# A minibinder on the strands and helices of VapC

The surface this binder covers on ribonuclease VapC from Gemmatimonadota is made of short strands and neighboring helices and loops, with small nonpolar side chains bordered by charged ones. The binder is a helical protein of 86 residues. All structures and binding effects described here are computed, not measured.

Target sequence: MIVYAESSAVLAWLLGEARGDEVAQALGGAERIVASDLTLVECERVLIRAWSSGLLSEAARADQGAHLSRAAARWTILTLDEAVTERARRPFPLEPVRTLDALHLACALVARSAAPDVAVLSLDQHVLENATRLGFEVLP

Starting binder: MSRFDRLWERFQATEAAYERTRDPRLIREMERLLREMKAELARFSRRIRAASGHGNRLNVADAMEELRQQAAVFRAIRVLRRIRRE

This is the structural model for those sequences.
């Protein structure tokens, strides 16, 4: 199975948050993980915020950033190119959709153009509901 | 036409011949083709990452081709699983 990993799922897995084990199982079962530059940026911005607010030490922030980088080295990372941005400028089935969620859904649609069986992995219910309406299998 | 594409076309033709004839030798041929497709995908994946330098920032065309090849491998796996259950 090829899986588009949306930022909420990646963060839960990376930080060991609630449902992180379900996400880890879905990631481990995937033959290919797809993410985007947006996924990497969002995850790193969350780590920076957690450090700057005192929730993570500098060492923990660096360790988690390195963990993400090692995992992502094997993933297929999509850039936010014209195909993605043009699609994100169009409506989704369950509006309103936040800009970042629209970009993730657009990335999943672009990935599906190359790989028809792409599933969407997310812990964000609104992302999952839109993905279902777009015809994706959803995970976890 | 890439070597991956030629392997994938042969796999699909072999599958069609298996559906007509039920010759178990064609199952073994499909398994061989799948192994070669996996090897070609692995070589492609290594090559595009080596060319991208220190990051894992693949250009769009390479990323989409990697996904296309992975999708074909996944479909071949599903075909063989179905046949094995029969």
């Amino acid at each position: 199975m090829i899986v588009y990993a949306e930022s909420s799922a990646v963060l839960a897995w990376l930080l060991g948050e609630a449902r992180g084990d379900e996400v880890a199982q879905a990631l481990g079962g995937a033959e290919r993980i797809v993410a985007s530059d947006l996924t990497l940026v969002e995850c790193e911005r969350v780590l920076i915020r957690a450090w700057s607010s005192g929730l993570l030490s500098e060492a923990a922030r660096a360790d988690q950033g390195a963990h993400l980088s090692r995992a992502a080295a094997r993933w297929t990372i999509l850039t936010l190119d014209e195909a993605v941005t043009e699609r994100a400028r169009r409506p989704f089935p369950l509006e309103p959709v936040r800009t970042l969620d629209a970009l993730h859904l657009a990335c999943a649609l672009v990935a599906r153009s190359a790989a028809p069986d792409v599933a969407v992995l997310s812990l964000d219910q609104h992302v999952l509901e839109n993905a279902t309406r777009l015809g994706f299998e959803v995970l976890p | 036409m890439s070597r991956f594409d030629r392997l994938w076309e042969r796999f699909q033709a072999t599958e069609a011949a298996y559906e007509r004839t039920r010759d178990p030798r064609l199952i073994r041929e499909m398994e061989r083709l799948l192994r070669e497709m996996k090897a070609e995908l692995a070589r492609f994946s290594r090559r595009i990452r080596a060319a991208s330098g220190h990051g894992n920032r693949l250009n769009v065309a390479d990323a989409m081709e990697e996904l296309r090849q992975q999708a074909a491998v996944f479909r071949a796996i599903r075909v063989l699983r179905r046949i094995r259950r029969e």

Each design makes replacements in the best binder so far, called the reference, and is compared with it. Replacements carry forward only when a design becomes the reference.

## Helix 3 and its neighbors

Binder Gln70 lies against target Ile2 and Arg32, and binder Ala71 against target Ala115. Do Q70D and A71I make a tighter or a looser binder?

Much looser, by prediction, with no reliable placement on the target. Aspartate may cover Ile2 poorly, or isoleucine may crowd a space that suits alanine.

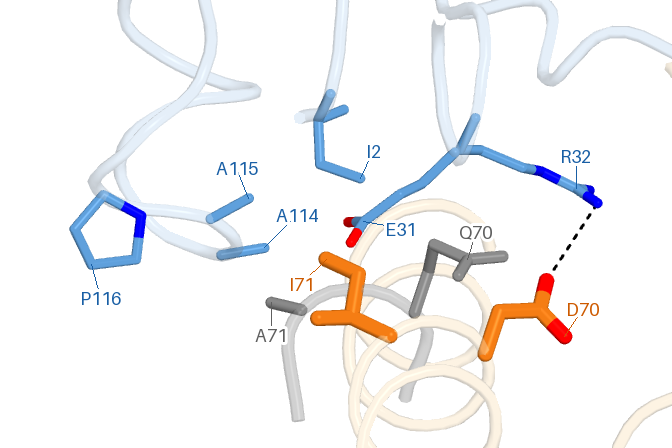
A71I and Q70D near target Ile2, Arg32 and Ala115, with old side chains gray, new ones orange and target residues blue. In every panel, a dashed line is a polar contact in that particular model; some don't hold up in repeat predictions, and the text doesn't count them.

Binder Arg49, in helix 2, hydrogen-bonds to the backbone of target Ala73 and Trp75. Binder Arg68 grazes target Ala114, near the binder's Ala71. What do R49Q, R68N and A71V do to the strength of the complex?

They are predicted to weaken it greatly, and no dependable arrangement emerges. A branched residue again replaces Ala71, which suggests limited room without proving it.

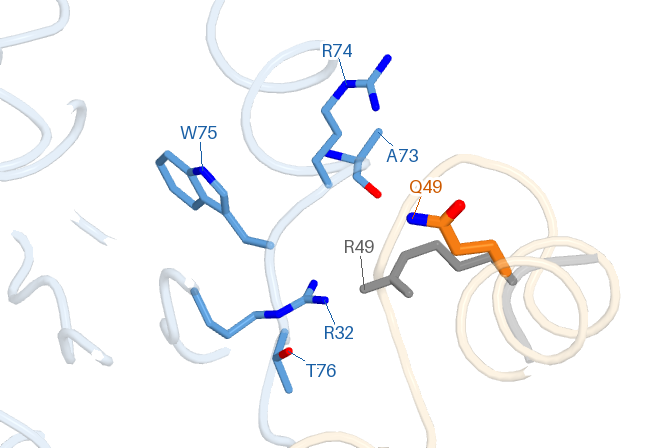
R49Q, overlaid on the reference pose, near target Arg32, Ala73 and Trp75.

Binder Ala63 skims the target strand from Thr76 to Leu78. Would we expect weaker binding from A63V together with Q70K, at the contact with target Ile2 and Arg32?

Yes, far weaker binding is expected, and the binder's position is uncertain. Lysine may be repelled by Arg32, and valine may crowd the strand.

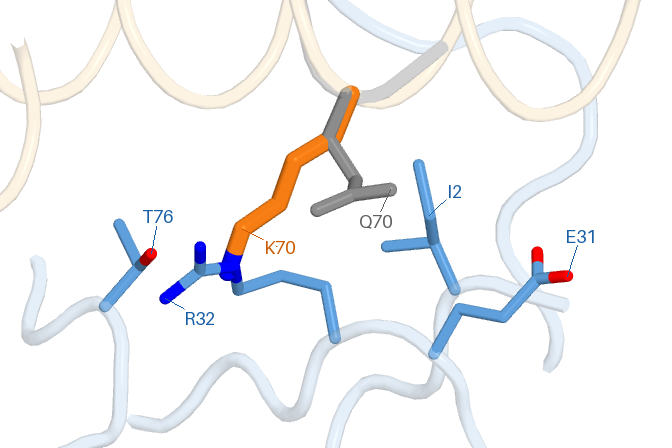
Q70K, overlaid on the reference pose, near target Ile2 and Arg32.

Binder Leu67 nestles among target Val34, Thr76 and Ala111, while binder Ser45 and Arg68 just reach target Arg32 and Ala114, respectively. Is binding tighter or looser with S45Y, L67Y and R68Y?

Far looser in the prediction, which settles on no clear complex. Tyrosine is plausibly too large and polar for the leucine's niche.

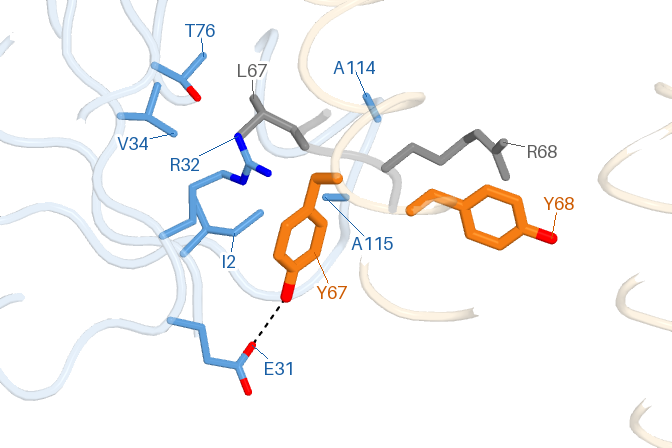
L67Y and R68Y near target Val34, Thr76 and Ala114.

Binder Asn59, in the loop before helix 3, has no lasting target contact. Binder Met64 rests on target Val110 and Ala114, and binder Gln70 on target Ile2 and Arg32. How do N59P, M64K and Q70F affect the complex?

They strengthen the modelled complex, and this design becomes the reference. Lys64 keeps methionine's contacts and adds a hydrogen bond to target Ser113, Phe70 lies against target Arg32, and Pro59 brushes target Thr79. Binder Leu58 now forms backbone hydrogen bonds with target Ile77 and Thr79, and binder Asn56 bonds to the backbone of target Trp75, although a few contacts elsewhere disappear. Proline may stiffen the loop in a shape that fits the strand, and an aromatic ring suits arginine's flat, charged end. No single replacement can be given the credit.

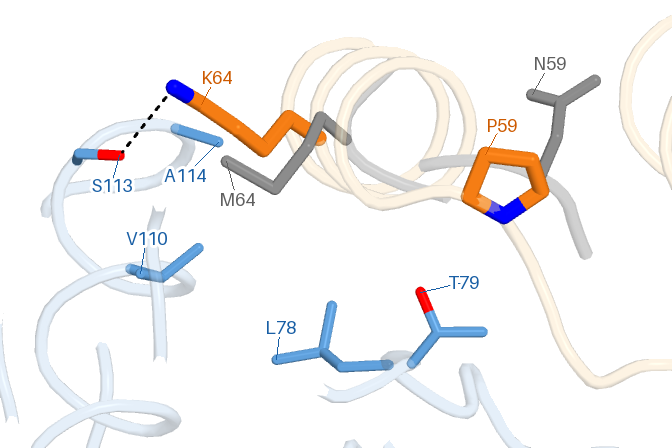
M64K and N59P near target Thr79, Val110, Ser113 and Ala114.

## The loop and the contacts around target Arg32

Binder Val60 touches target Asp81, binder Phe70 and Phe74 share target Arg32, and Phe74 also meets target Glu31. Should we anticipate weaker binding from V60S, F70Y and F74M?

Yes, much weaker binding is predicted. Ser60 hydrogen-bonds to Asp81, Tyr70 does so to Arg32, and Met74 touches target Met1, Ile2 and Glu31. However, the loop loses its bonds to the backbone of target Trp75, Ile77 and Thr79, and the new side-chain bonds apparently cannot compensate.

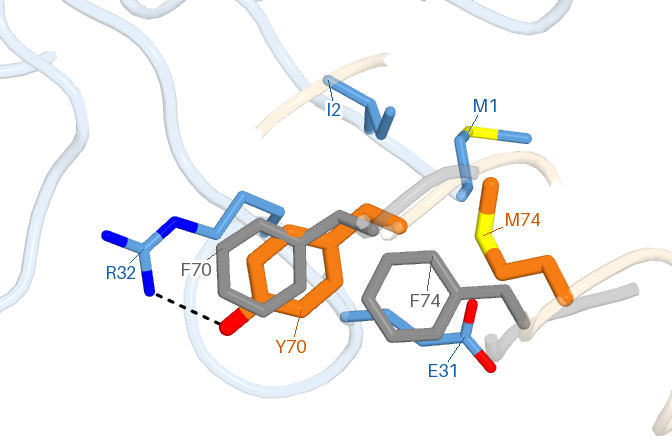
F74M and F70Y near target Met1, Ile2, Glu31 and Arg32.

Binder Asn56 bonds to the backbone of target Ala72 and Trp75, binder Lys64 meets target Val110, Ser113 and Ala114, and binder Phe70 covers target Arg32. Do N56W, K64Y and F70D tighten or loosen binding?

They loosen it sharply in the prediction, leaving no trustworthy placement. Tryptophan probably cannot reproduce the bonds of asparagine's compact amide, and aspartate gives up the ring's broad surface.

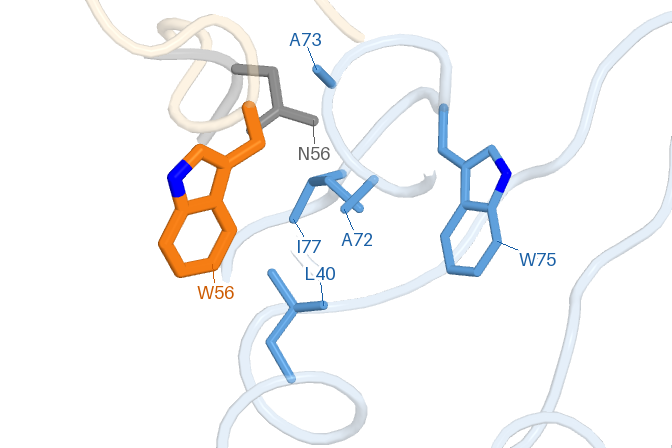
N56W near target Ala72, Trp75 and Ile77.

Binder Arg57 forms a salt bridge with target Asp37, and binder Pro59 brushes target Thr79. Binder Glu66 pairs with target Arg32 and hydrogen-bonds to target Thr76. What do R57P, P59K and E66D do to the complex?

They greatly reduce its computed strength. Pro57 touches Asp37 but has no charge to offer, and Lys59 remains peripheral. The shorter Asp66 keeps its salt bridge but misses Thr76, as binder Leu67 now does. These losses likely outweigh the extra contacts gained by binder Phe70.

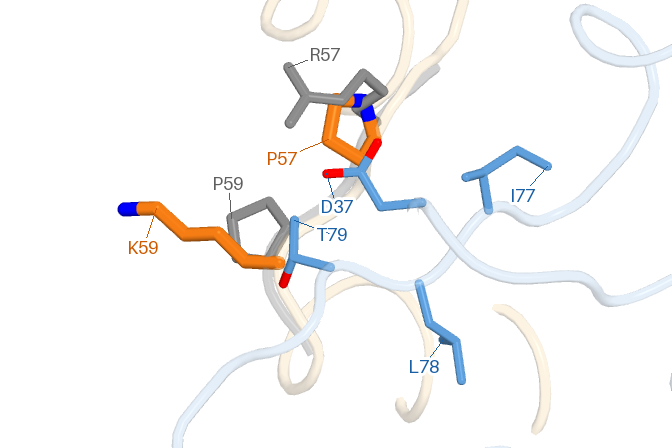
R57P and P59K near target Asp37, Ile77 and Thr79.

Binder Glu66 and Phe70 both engage target Arg32, while binder Leu67 sits among target Ile2, Val34, Thr76 and Ala111. Would a design with E66A, L67Q and F70I bind less well?

Yes, far less well by prediction, with no convincing fit. Removing a salt bridge, putting an amide among nonpolar groups and losing the ring could each contribute.

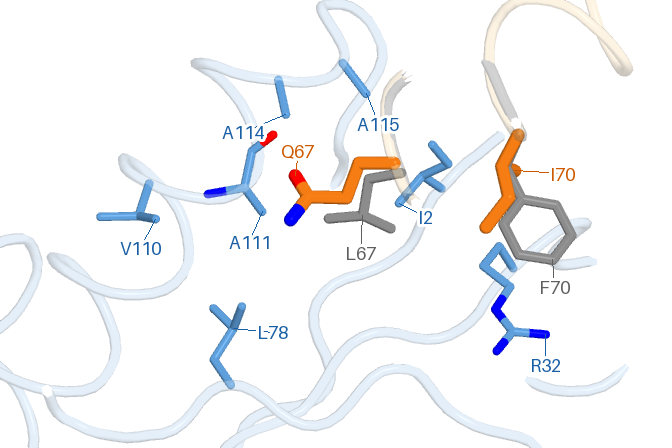
L67Q and F70I, overlaid on the reference pose, near target Ile2, Arg32 and Ala111.

## Helix 2 and the rim

Binder Arg49 bonds to the backbone of target Trp75 and lies near target Arg32, while binder Arg85 has no regular partner on the target. Do R49E and R85A give a tighter or a looser binder?

Tighter, the prediction says, and this becomes the reference. Neither new residue holds a target contact. Binder Val60 gains contact with target Val110, and binder Lys64 loses its bond to target Ser113. Relief of repulsion between Arg49 and Arg32 is a reasonable explanation, though R85A also removes positive charge.

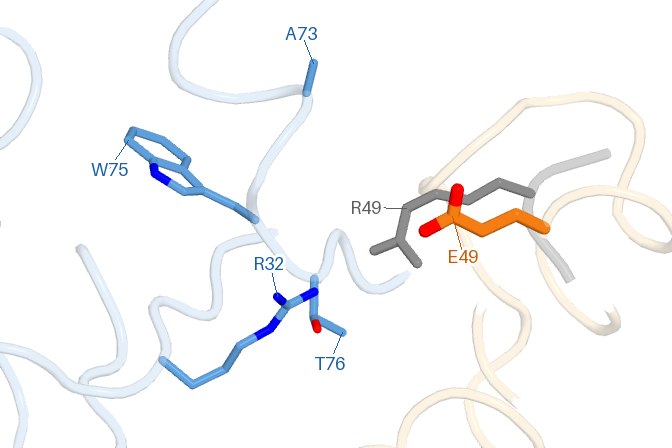
R49E near target Arg32 and Trp75.

Binder Ile48, in helix 2, and His54, in the loop, make no consistent contact with the target. What do I48V and H54K do to the strength of the complex?

They are predicted to strengthen it, and both pass into the new reference. Val48 and Lys54 also lack lasting target contacts, so the contacts do not explain the gain.

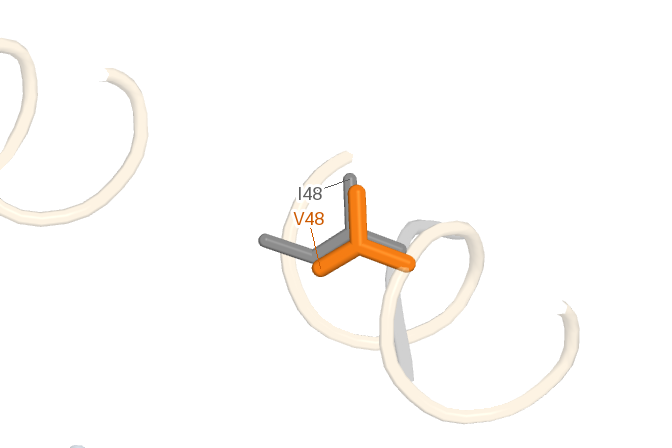
I48V, with no target residue near enough to show.

## The strand edge and the face of helix 3

Binder Asn56 bonds to the target backbone at Ala72, Trp75 and Ile77, and binder Glu66 holds target Arg32 and Thr76. Would we expect N56F and E66S to weaken binding?

Yes, a large loss is expected, and the complex is poorly defined. Phenylalanine has no amide to bond with, and serine cannot form a salt bridge, so two polar anchors probably go together.

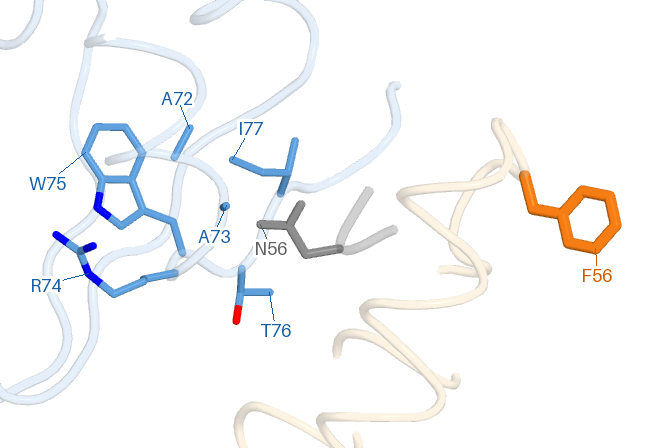
N56F, overlaid on the reference pose, near target Ala72, Trp75 and Ile77.

Binder Leu58 pairs its backbone with target Ile77 and Thr79, and binder Arg78 forms a salt bridge with target Glu31. Is a design with L58Y and R78K tighter or looser?

Much looser, as modelled. Tyr58 keeps the backbone bonds and adds contact with target Thr76, but Lys78 scarcely reaches Glu31. The lost salt bridge may matter, though the contacts hardly explain so large a drop.

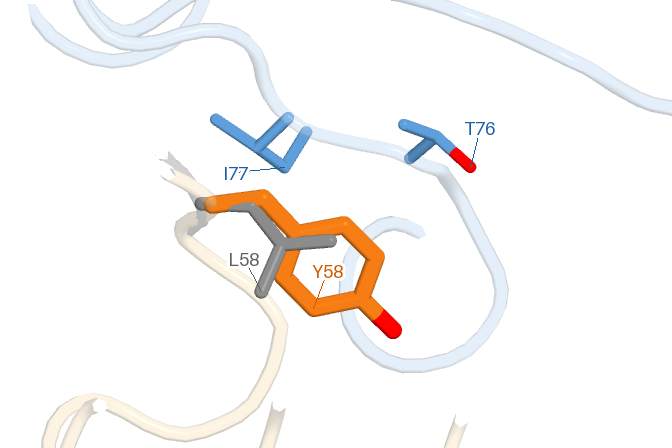
L58Y beside target Thr76 and Ile77.

Binder Val60 fits against target Asp81 and Val110, with a backbone hydrogen bond to Asp81, and binder Glu66 links target Arg32 and Thr76. How does the complex respond to V60H and E66Y?

Its predicted strength falls steeply, and the binder cannot be placed with confidence. Histidine may be too bulky for valine's space, and tyrosine lacks the charge that complements Arg32.

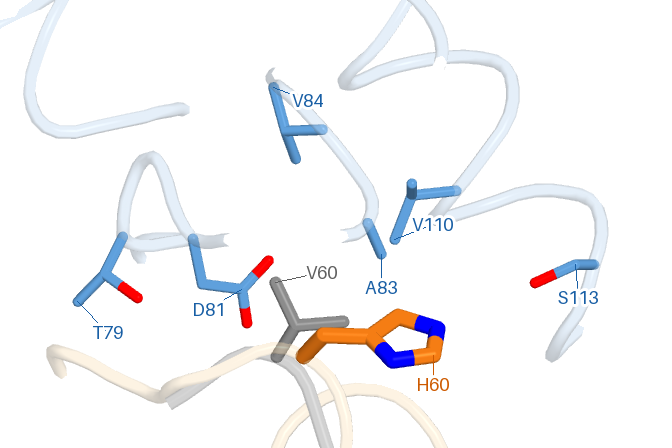
V60H near target Asp81, Val84 and Val110.

Binder Arg57 pairs with target Asp37 and leans on target Ile77, while binder Leu67 fills the niche by target Val34. Should R57E and L67M make binding weaker?

Yes, far weaker binding is anticipated, and the binder sits differently. Glu57 has no stable target contact, and Met67 meets target Gln64 instead. Repulsion between Glu57 and Asp37 may disfavor the original arrangement.

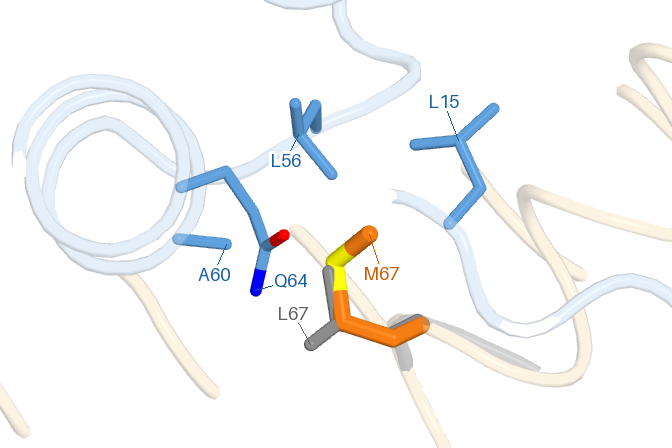
L67M near target Leu15, Leu56 and Gln64, with the reference overlaid on this design's pose.

Binder Pro59 lightly touches target Thr79 and Asp81, and binder Phe70 rests on target Arg32. Do P59L and F70Q tighten or loosen the hold?

They are computed to loosen it greatly. Leu59 keeps the light contacts, but Gln70 has no lasting one, and binder Leu67 leaves target Thr76. This suggests that proline's rigidity, the aromatic ring or both are valuable.

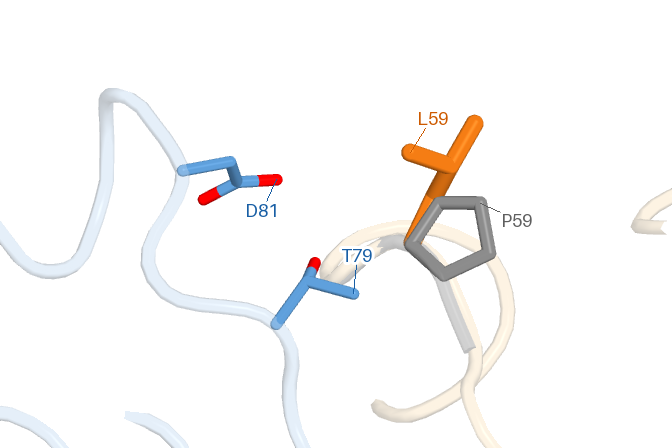
P59L near target Thr79 and Asp81.

With binder Asn56 bonded to the target backbone and binder Val60 against target Asp81 and Val110, what do N56G and V60S do to the complex?

They weaken the predicted complex severely. Ser60 hydrogen-bonds to target Thr79 and Asp81, and new salt bridges appear elsewhere, but Gly56 disengages and binder Leu58 loses its strand pairing. As in the earlier design with V60S, added polar contacts seem a poor exchange for a seated loop.

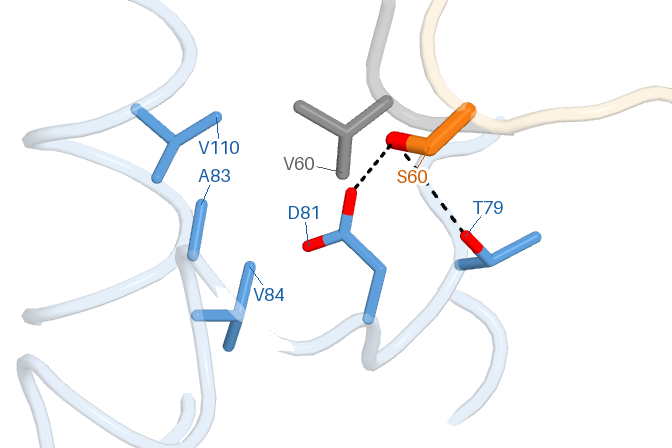
V60S near target Thr79, Asp81 and Val110.

Binder Ala63 grazes target Thr76 and Leu78, and binder Phe74 covers target Glu31 and Arg32. Would we anticipate poorer binding with A63S and F74Y?

Yes, much poorer binding is predicted. The binder relocates, bringing Tyr74 against target Leu11, Leu15, Glu17 and Val46, and Ser63 near target Asp63. Each replacement adds only a hydroxyl, which may be costly to bury at the original site.

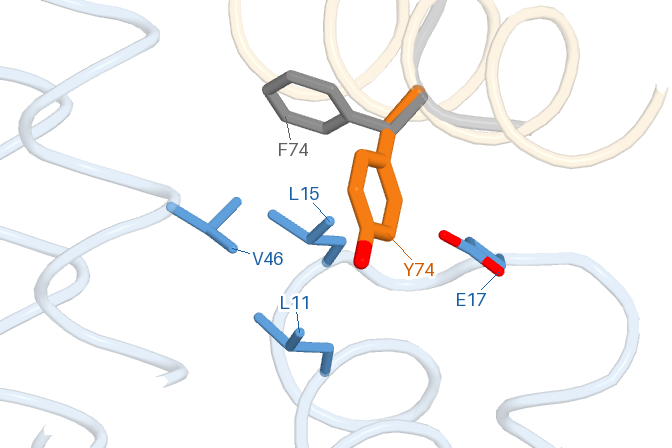
F74Y near target Leu11, Leu15, Glu17 and Val46, with the reference overlaid on this design's pose.

Binder Asn56 grips the target backbone, binder Pro59 skims target Thr79 and Asp81, and binder Leu67 occupies its nonpolar niche. Do N56K, P59G and L67Y yield a tighter or a looser binder?

Far looser, by prediction, with no reliable bound arrangement. The loop loses its amide and probably grows more flexible, while tyrosine may again overfill the niche.

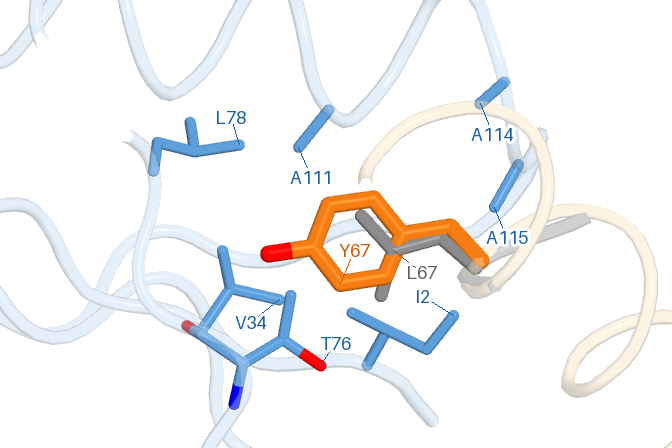
L67Y, overlaid on the reference pose, near target Ile2, Val34, Thr76 and Ala111.

## The whole interface

The best design carries I48V, R49E, H54K, N59P, M64K, Q70F and R85A, and is predicted to bind far better than the starting binder, with a confidently modelled interface.

Final binder: MSRFDRLWERFQATEAAYERTRDPRLIREMERLLREMKAELARFSRRVEAASGKGNRLPVADAKEELRQFAAVFRAIRVLRRIRAE

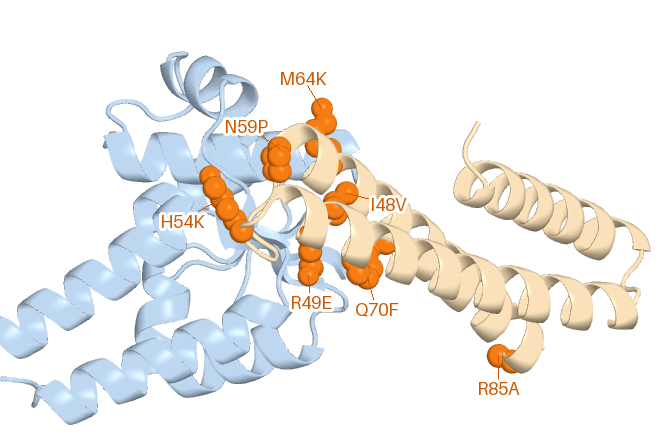
The final complex, with the target pale blue, the binder pale orange and side chains that differ from the start as orange spheres.

What does this target want from a binder? Because replacements always come in groups, the preferences at single positions are inferences. The predictions favor a loop paired with the target strand at Ile77 and Thr79. In the binder, that loop offers a small amide at 56, a positive charge at 57 facing target Asp37, backbone hydrogen bonds at 58 and proline at 59.

Along binder helix 3, they favor compact, nonpolar valine at 60, alanines at 63 and 71, a long side chain at 64 against target Val110 and Ala114, and leucine at 67. Binder Glu66, Phe70 and Phe74 gather around target Arg32, and binder Arg78 pairs with target Glu31.

The predictions argue against like charges near target Arg32 or Asp37, against bulky or polar replacements at the snug nonpolar positions, and against gaining side-chain hydrogen bonds at the cost of the loop's backbone pairing.